# Side-chain changes in a minibinder against a bacterial YCII-related domain-containing protein

Target, the YCII-related domain-containing protein: MKGEKTMKYYVLEGTFVKNLPDKSELQKAIDEHLEYLKKGFNDGSILVSGPKIETGGGIIVVKCEDINKFCSDDPLVKAGIQEYRISEFKLHDCQSYLKDWFEQ

Starting minibinder, 70 residues: SNMTEEERQAMIEKLNKQIDEVMELLAKYQKAEETNEFGLTPEEYAEIDSKLYSMLWRLFIAEFEAENAQ

Folding the sequences together gives this model.
């Protein structure tokens, strides 16, 4: 296809903002966020994700063409509950069983 | 692993009670910080805040997983 964009690789660090909404609103946003991440696992864009141990929020390793759209589409970002720190990286080396993810 | 519907519902109920407790504590300390009711340093308030947010996040994840364990 003409004009096809190249996938780039990112580490995302999510951090909860102060003054969270009430439980009902927070639960809804978190549930939607976790479903959003399931979609990313199902379509292969997300390699790993997990909650941070010492603070709220999480870590995500993702590949995509437009990281700003990926982050802004996240229900936690839409709800104003979580912010992302974005670190782009290039593959230098990885375990052999991960090579397919980076090559696709 | 497979669990019965009764076990799943009991787990969800327990997790929701724990979420309520953590959210109450979080609100209490955040309000107390506004007036420094407890006489803590800003660093001490921030540490408590971080631990409660971390607990809350993990509880919501566990609750979501229990809802989807069928």
């Amino acid at each position: 296809m003409k004009g096809e964009k190249t996938m780039k690789y990112y580490v995302l660090e999510g951090t909860f903002v102060k003054n969270l909404p009430d439980k009902s609103e927070l639960q809804k946003a978190i549930d939607e966020h976790l479903e959003y991440l399931k979609k990313g696992f199902n379509d292969g864009s997300i390699l790993v994700s997990g909650p941070k141990i010492e603070t709220g929020g999480g870590i995500i390793v993702v590949k995509c063409e437009d990281i700003n759209k990926f982050c802004s589409d996240d229900p936690l970002v839409k709800a104003g509950i979580q912010e992302y720190r974005i670190s782009e990286f290039k593959l230098h080396d990885c375990q052999s069983y991960l090579k397919d993810w980076f090559e696709q | 692993s497979n669990m019965t519907e009764e076990e799943r519902q009991a787990m969800i109920e327990k997790l929701n009670k724990q979420i309520d407790e953590v959210m109450e504590l979080l609100a209490k300390y955040q309000k107390a910080e506004e007036t420094n009711e407890f006489g803590l340093t800003p660093e001490e308030y921030a540490e408590i805040d971080s631990k409660l947010y971390s607990m809350l996040w993990r509880l919501f994840i566990a609750e979501f997983e229990a809802e989807n364990a069928q």

The site on the target centred on a largely nonpolar patch formed by F16, L26, I30, L34 and P51. It was bordered by two target loops, V17 to D22 and K52 to G57, and by polar helical residues including K23, Q27, D31, E35 and K38. The binder laid helix 2 across the patch, while helix 1 met the edge near target K23.

All structures and outcomes here were computed, with each comparison resting on a score for the predicted interface, and none was checked by experiment.

## The target's helical face and central patch

The first variant combined I19Q in helix 1 with F60Q in helix 2, and was far inferior to the starting design by the score. Binder I19 had rested against target K23, and binder F60 had covered target L26, Q27 and I30. With both glutamines present, the binder could not be placed reliably. Loss of nonpolar cover was a plausible cause, though neither change was tried alone. The start remained the working design.

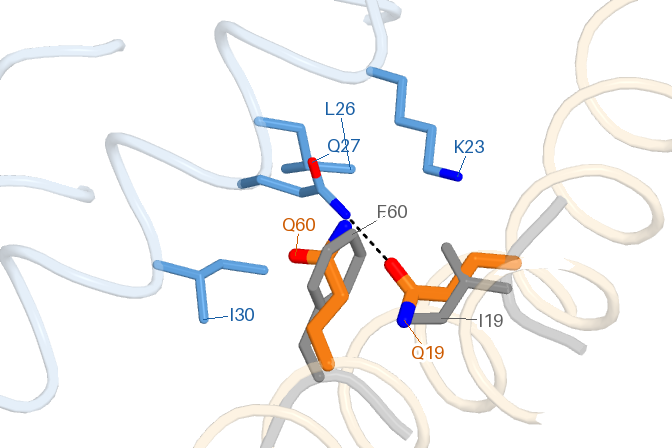
F60Q and I19Q are shown with old side chains in gray, new ones in orange, and target K23, L26, Q27 and I30 in blue. Only one of the repeated predictions is pictured each time, with dashes for its possible hydrogen bonds; the description keeps to bonds found in a majority of the models.

N68Q, near the end of helix 2, left the score essentially level. The asparagine had only grazed target E35 and K38, whereas the longer glutamine formed a hydrogen bond to K38. Such a peripheral bond may have offered little over contact with water, and the change was not kept.

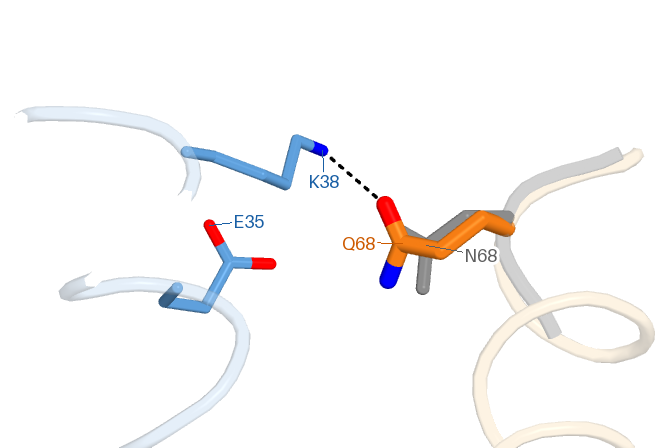
N68Q is shown beside target E35 and K38.

Together, W57F and F64Y in helix 2 proved superior by the score. Binder F57 retained the tryptophan's contacts with target F16, I30, H33, P51 and G57, but gave up target L76 and a hydrogen bond to the G57 backbone. Binder Y64 still lay against target D31, L34 and E35, and its hydroxyl added hydrogen bonds to E35 and K38. Elsewhere, binder S50 met target T55 and binder S54 bonded to the target K52 backbone, while binder Y53 lost its bond to target V17.

Tyrosine seemed well suited to a spot where nonpolar surface met charged residues, but the gain could not be assigned to either change. Both entered the working design.

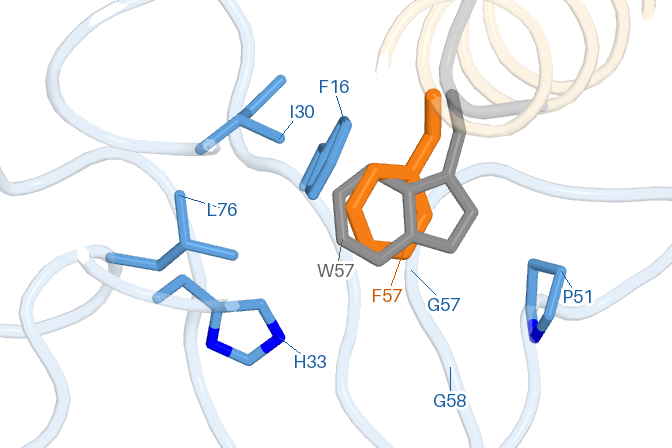
W57F is shown among target F16, I30, H33, P51, G57, G58 and L76.

## The flanking loops

M23L in helix 1 made no appreciable difference to the score. Leucine leaned on target K23 just as methionine had, suggesting that either nonpolar side chain could serve there. Methionine stayed.

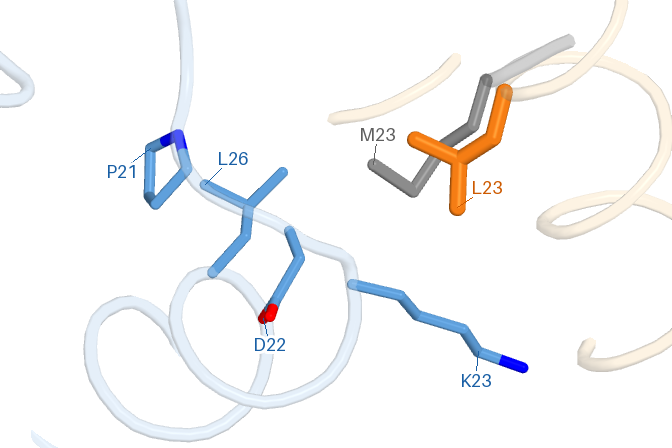
M23L is shown with target P21, D22, K23 and L26.

Pairing S54A with L56R in helix 2 gave a far inferior score. Binder S54 had hydrogen-bonded to the backbone of target K52, I53 and T55, and binder L56 had sat against target L26. The variant yielded no dependable arrangement of the complex and was dropped. Alanine removed a hydroxyl and arginine brought a charge toward nonpolar surface, but this variant alone could not separate those effects.

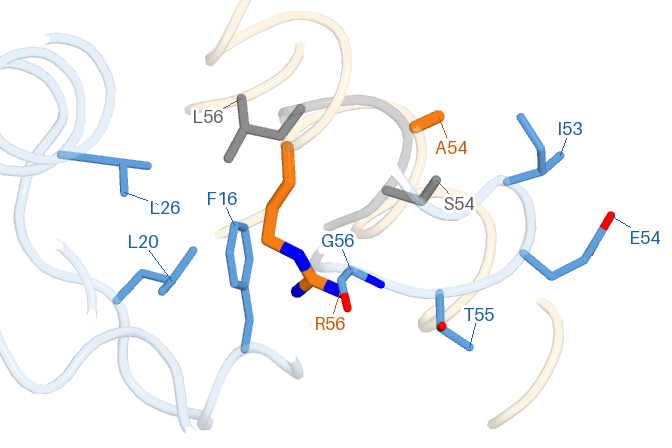
S54A and L56R, laid onto the earlier design's pose, are shown with target F16, L20, L26 and I53 to G56.

The helix 2 variant S50T was inferior by the score. Threonine kept the contact with target T55 but lost the serine's main-chain hydrogen bond to target G56. Binder S54 also lost its bond to the target T55 backbone, and binder F57 its contact with target H33. The added methyl group may have hindered close approach to the loop, and serine was retained.

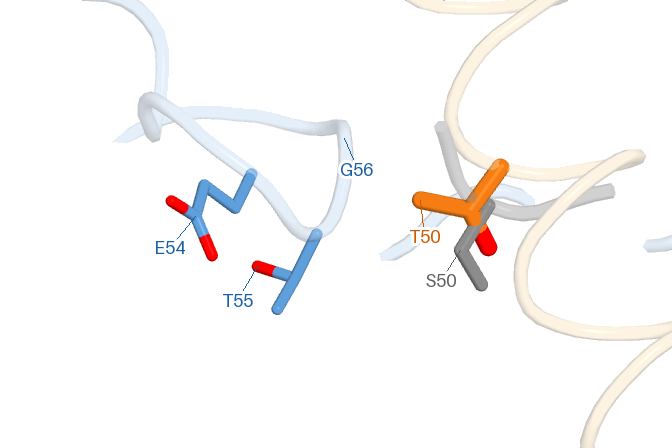
S50T is shown next to target E54, T55 and G56.

## The polar rim

With E63L in helix 2, the design was far superior by the score. The glutamate had hydrogen-bonded to target Q27, which leucine merely brushed, so new contacts did not explain the gain. In the starting complex, binder E63 had been near the similarly negative target D31, making relief of repulsion one possible reason. L63 joined the working design.

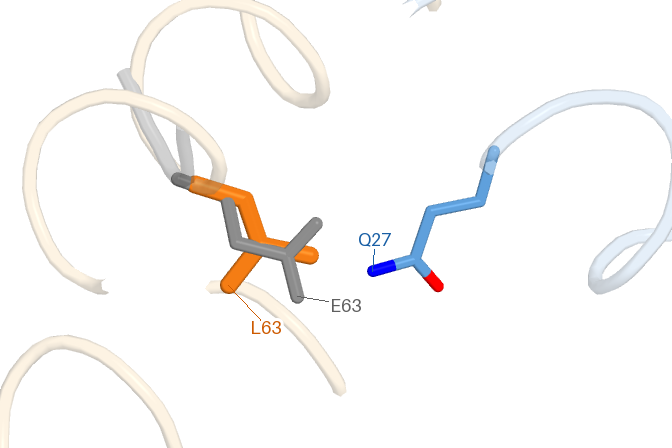
E63L is shown with target Q27.

E33Q in helix 1 scored on a par with the working design and was not adopted. A salt bridge to target K18 gave way to a glancing contact, which suggested that this charge pair contributed little.

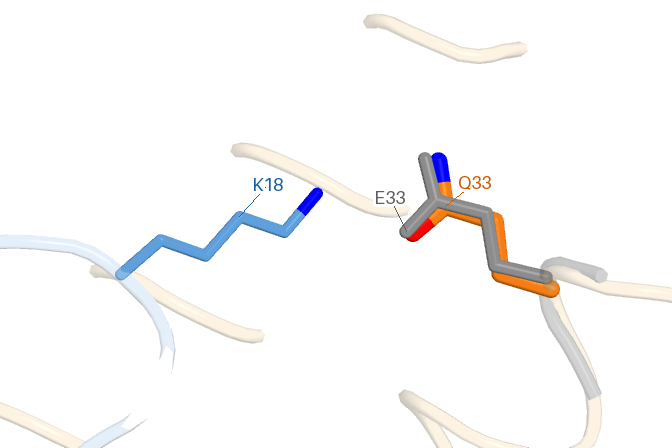
E33Q is shown with target K18.

M23R in helix 1 came out inferior by the score. Arginine preserved the contact with target K23, reached target D22 and hydrogen-bonded to the target P21 backbone. Binder R58 also gained contact with target I53, and binder E67 a hydrogen bond to target Q27. These additions did not account for the decline. Since leucine had been tolerated, the cost may have come from placing a positive charge beside target K23. Methionine was kept.

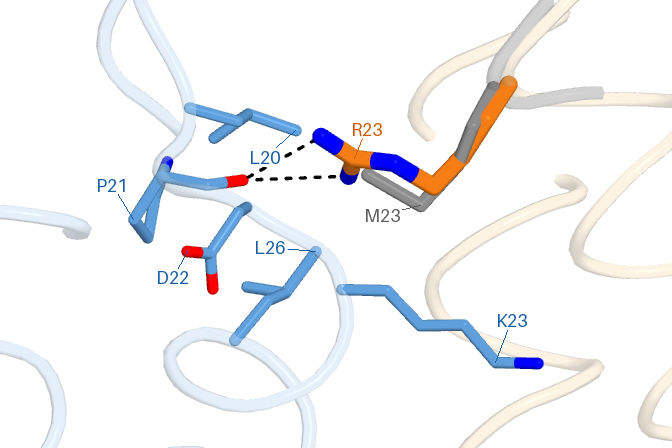
M23R is shown with target L20, P21, D22, K23 and L26.

## Around target P51 and K23

I61W in helix 2 was inferior by a wide margin on the score. Tryptophan touched the same target residues as isoleucine, L34 and P51, while binder F57, a helical turn away, lost contact with target G57. The larger ring probably crowded the central patch without reaching new partners. Isoleucine remained.

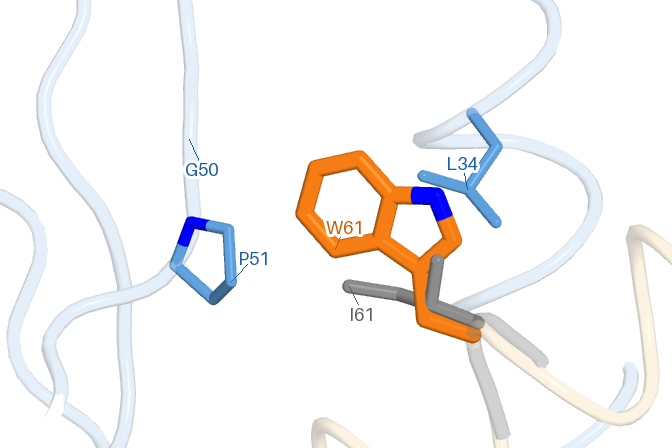
I61W is shown against target L34, G50 and P51.

The score also placed N16Y, in helix 1, as inferior. Asparagine had hydrogen-bonded to target K23, whereas tyrosine bonded to target Q27 instead. A short polar side chain directed at target K23 appeared to suit this edge better, and the change was discarded.

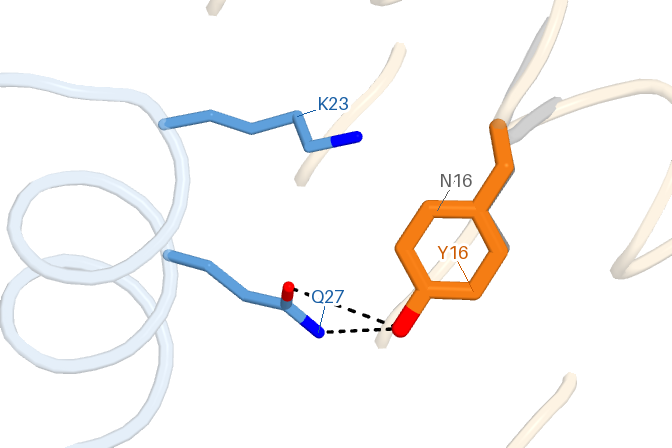
N16Y is shown with target K23 and Q27.

A variant carrying K51E and R58P, both in helix 2, was inferior by the score and was set aside. Binder position 51 only skimmed target E54 with either side chain. Proline kept the arginine's contact with target P51 but lost its hydrogen bond to the target I53 backbone. Binder S50, S54 and L56 lost interactions with target T55, K52 and L26, respectively, while binder N16, M23 and D49 gained others with target K23, L26 and K18.

The pattern suggested a shift in how the binder sat. Proline could have distorted the helix, and glutamate could have been repelled by target E54, but their shares were unresolved.

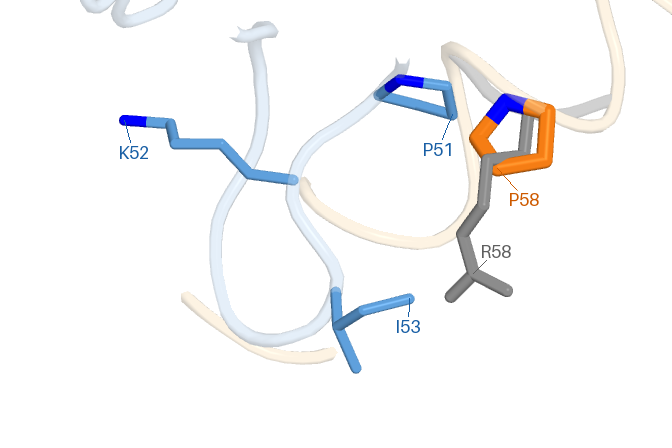
R58P is shown beside target P51, K52 and I53.

F57L, at the centre of the helix 2 interface, produced an inferior score. Leucine met target F16, I30, P51 and G57 as phenylalanine had, so the partners alone gave no explanation. A flat aromatic ring probably filled the space more fully, consistent with tryptophan having been accommodated earlier. F57 was retained.

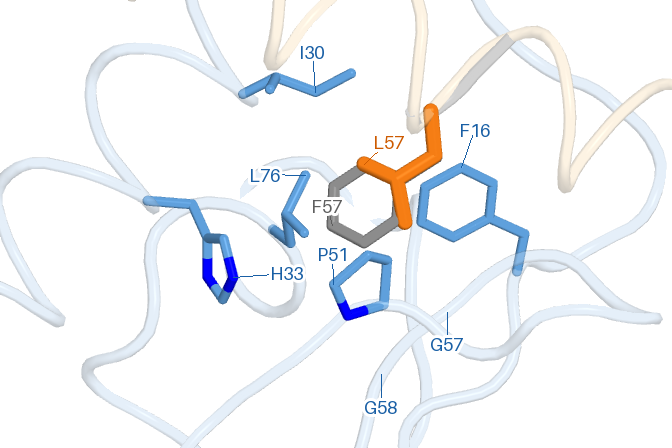
F57L is shown among target F16, I30, H33, P51, G57, G58 and L76.

## Helix 2, from the loop contacts outward

By the score, S54Y was inferior to the working design. Tyrosine lay along target K52, I53 and E54 but made none of the serine's hydrogen bonds to that loop's backbone. Binder F57 lost target G57, binder Y53 moved its backbone bond from target K18 to N19, and binder M23 and L26 came against target L20. The bulky ring seemed to have nudged the binder out of position. Serine stayed.

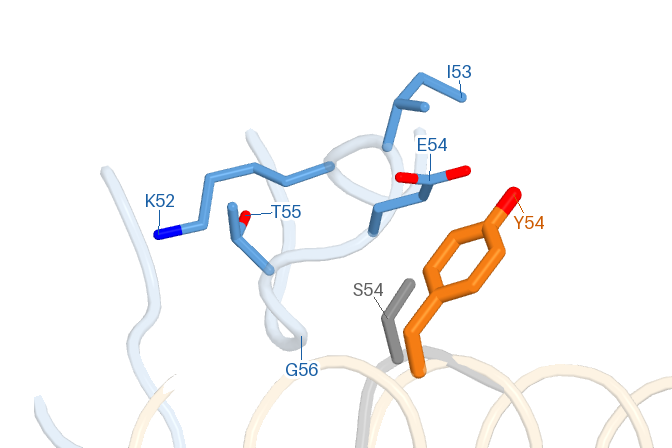
S54Y is shown along target K52 to G56.

Y53K earned a superior score. Lysine preserved the tyrosine's contacts with target F16, K18 and L20 and its hydrogen bond to the K18 backbone, and added a bond to the target V17 backbone. Binder Q30 gained a bond to the target K18 backbone and binder K51 a salt bridge to target E54, although binder R58 lost its bond to target I53.

Lysine's flexible carbon chain probably supplied enough nonpolar contact while delivering its amino group to the loop's carbonyls. K53 was carried into the working design.

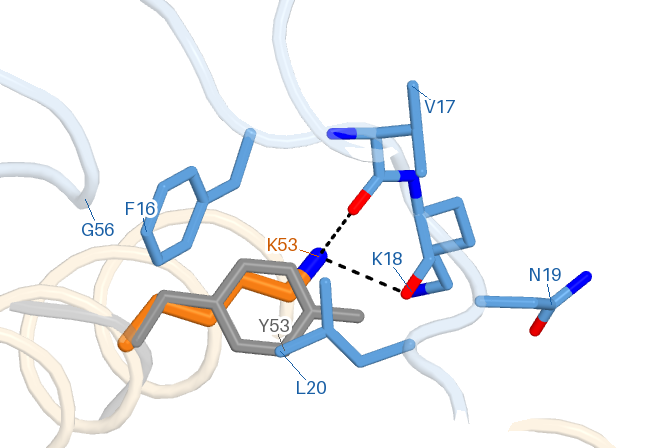
Y53K is shown with target F16 to L20 and G56.

L56W turned out inferior by the score and was not kept. Leucine had contacted target L26, and tryptophan extended this to target F16, L20 and I30, but binder K53 no longer rested against target K18. The ring may have disturbed its neighbour's fit, offsetting the wider coverage.

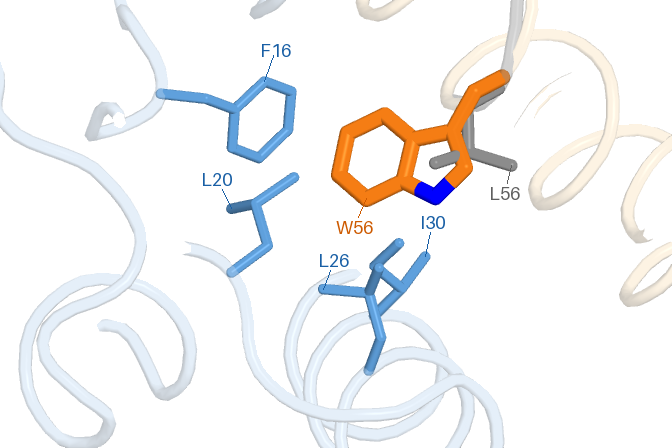
L56W is shown with target F16, L20, L26 and I30.

N16S in helix 1, combined with S54A in helix 2, left the score about where it was. Binder S16 still hydrogen-bonded to target K23, now through its backbone as well. Binder A54 sat against target E54 and T55 without the serine's bonds to the backbone of target K52 and I53, which binder R58 took up instead. Binder D20 also gained contact with target K23.

Unless S16 masked a loss, small size seemed to matter more than the hydroxyl at binder position 54. That made L56R the likelier source of trouble in the earlier pair with S54A. Neither N16S nor S54A was adopted.

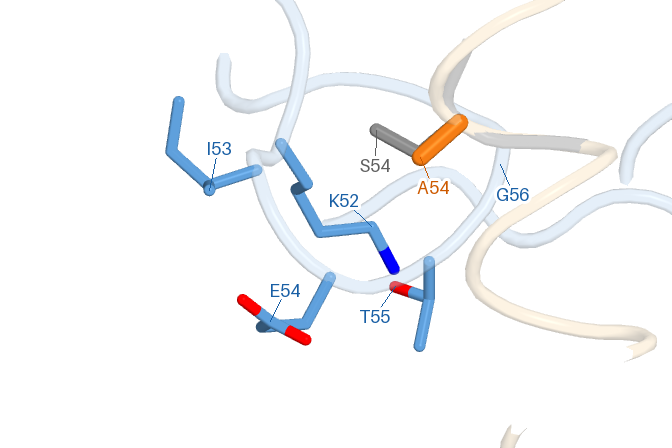
S54A is shown along target K52 to G56.

A66V, late in helix 2, was neutral by the score. Neither side chain made lasting contact with the target, which fitted the lack of effect, and alanine remained.

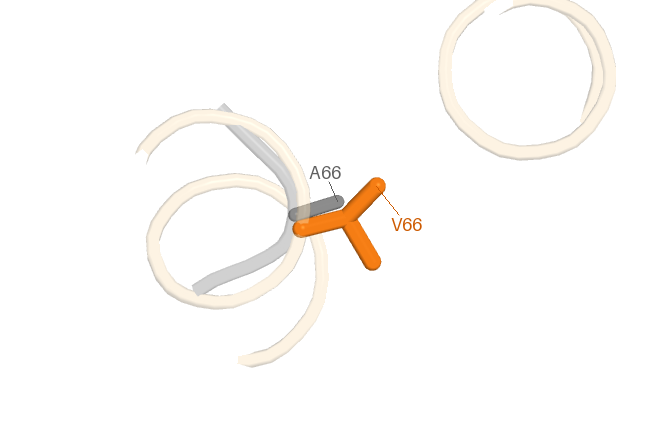
A66V is shown with no target residue near enough to be drawn.

## The interface as a whole

The best design overall carried Y53K, W57F, E63L and F64Y. It was far superior to the start by the score, and its interface was predicted with confidence.

Final design: SNMTEEERQAMIEKLNKQIDEVMELLAKYQKAEETNEFGLTPEEYAEIDSKLKSMLFRLFIALYEAENAQ

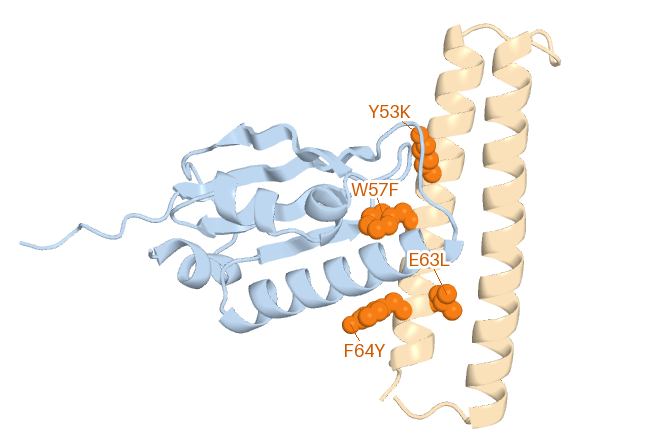
The final complex is shown with the target in pale blue, the binder in pale orange, and side chains that differ from the start as orange spheres.

The predictions favored a closely fitted nonpolar core on helix 2. It had an aromatic ring at binder position 57 against target F16, I30 and P51, flanked by the medium-sized binder L56 and I61. Binder F60 covered target L26 and I30, though it was only changed together with binder I19. Beside the target loop from K52 to G57, small side chains were preferred: serine at binder position 50, and serine or possibly alanine at 54.

At the edges, the predictions favored lysine at binder position 53, reaching the backbone of target V17 and K18, and leucine over glutamate at 63. Binder Y64, introduced along with F57, bonded to target E35 and K38. Near target K23, a short polar residue suited binder position 16 and a nonpolar one suited 23.

The changes predicted to be worth avoiding in the binder were added bulk at 16, 50, 54, 56 and especially 61, arginine at 23, and leucine at 57. Paired variants also cast doubt on glutamine at 19 and 60, arginine at 56, glutamate at 51 and proline at 58.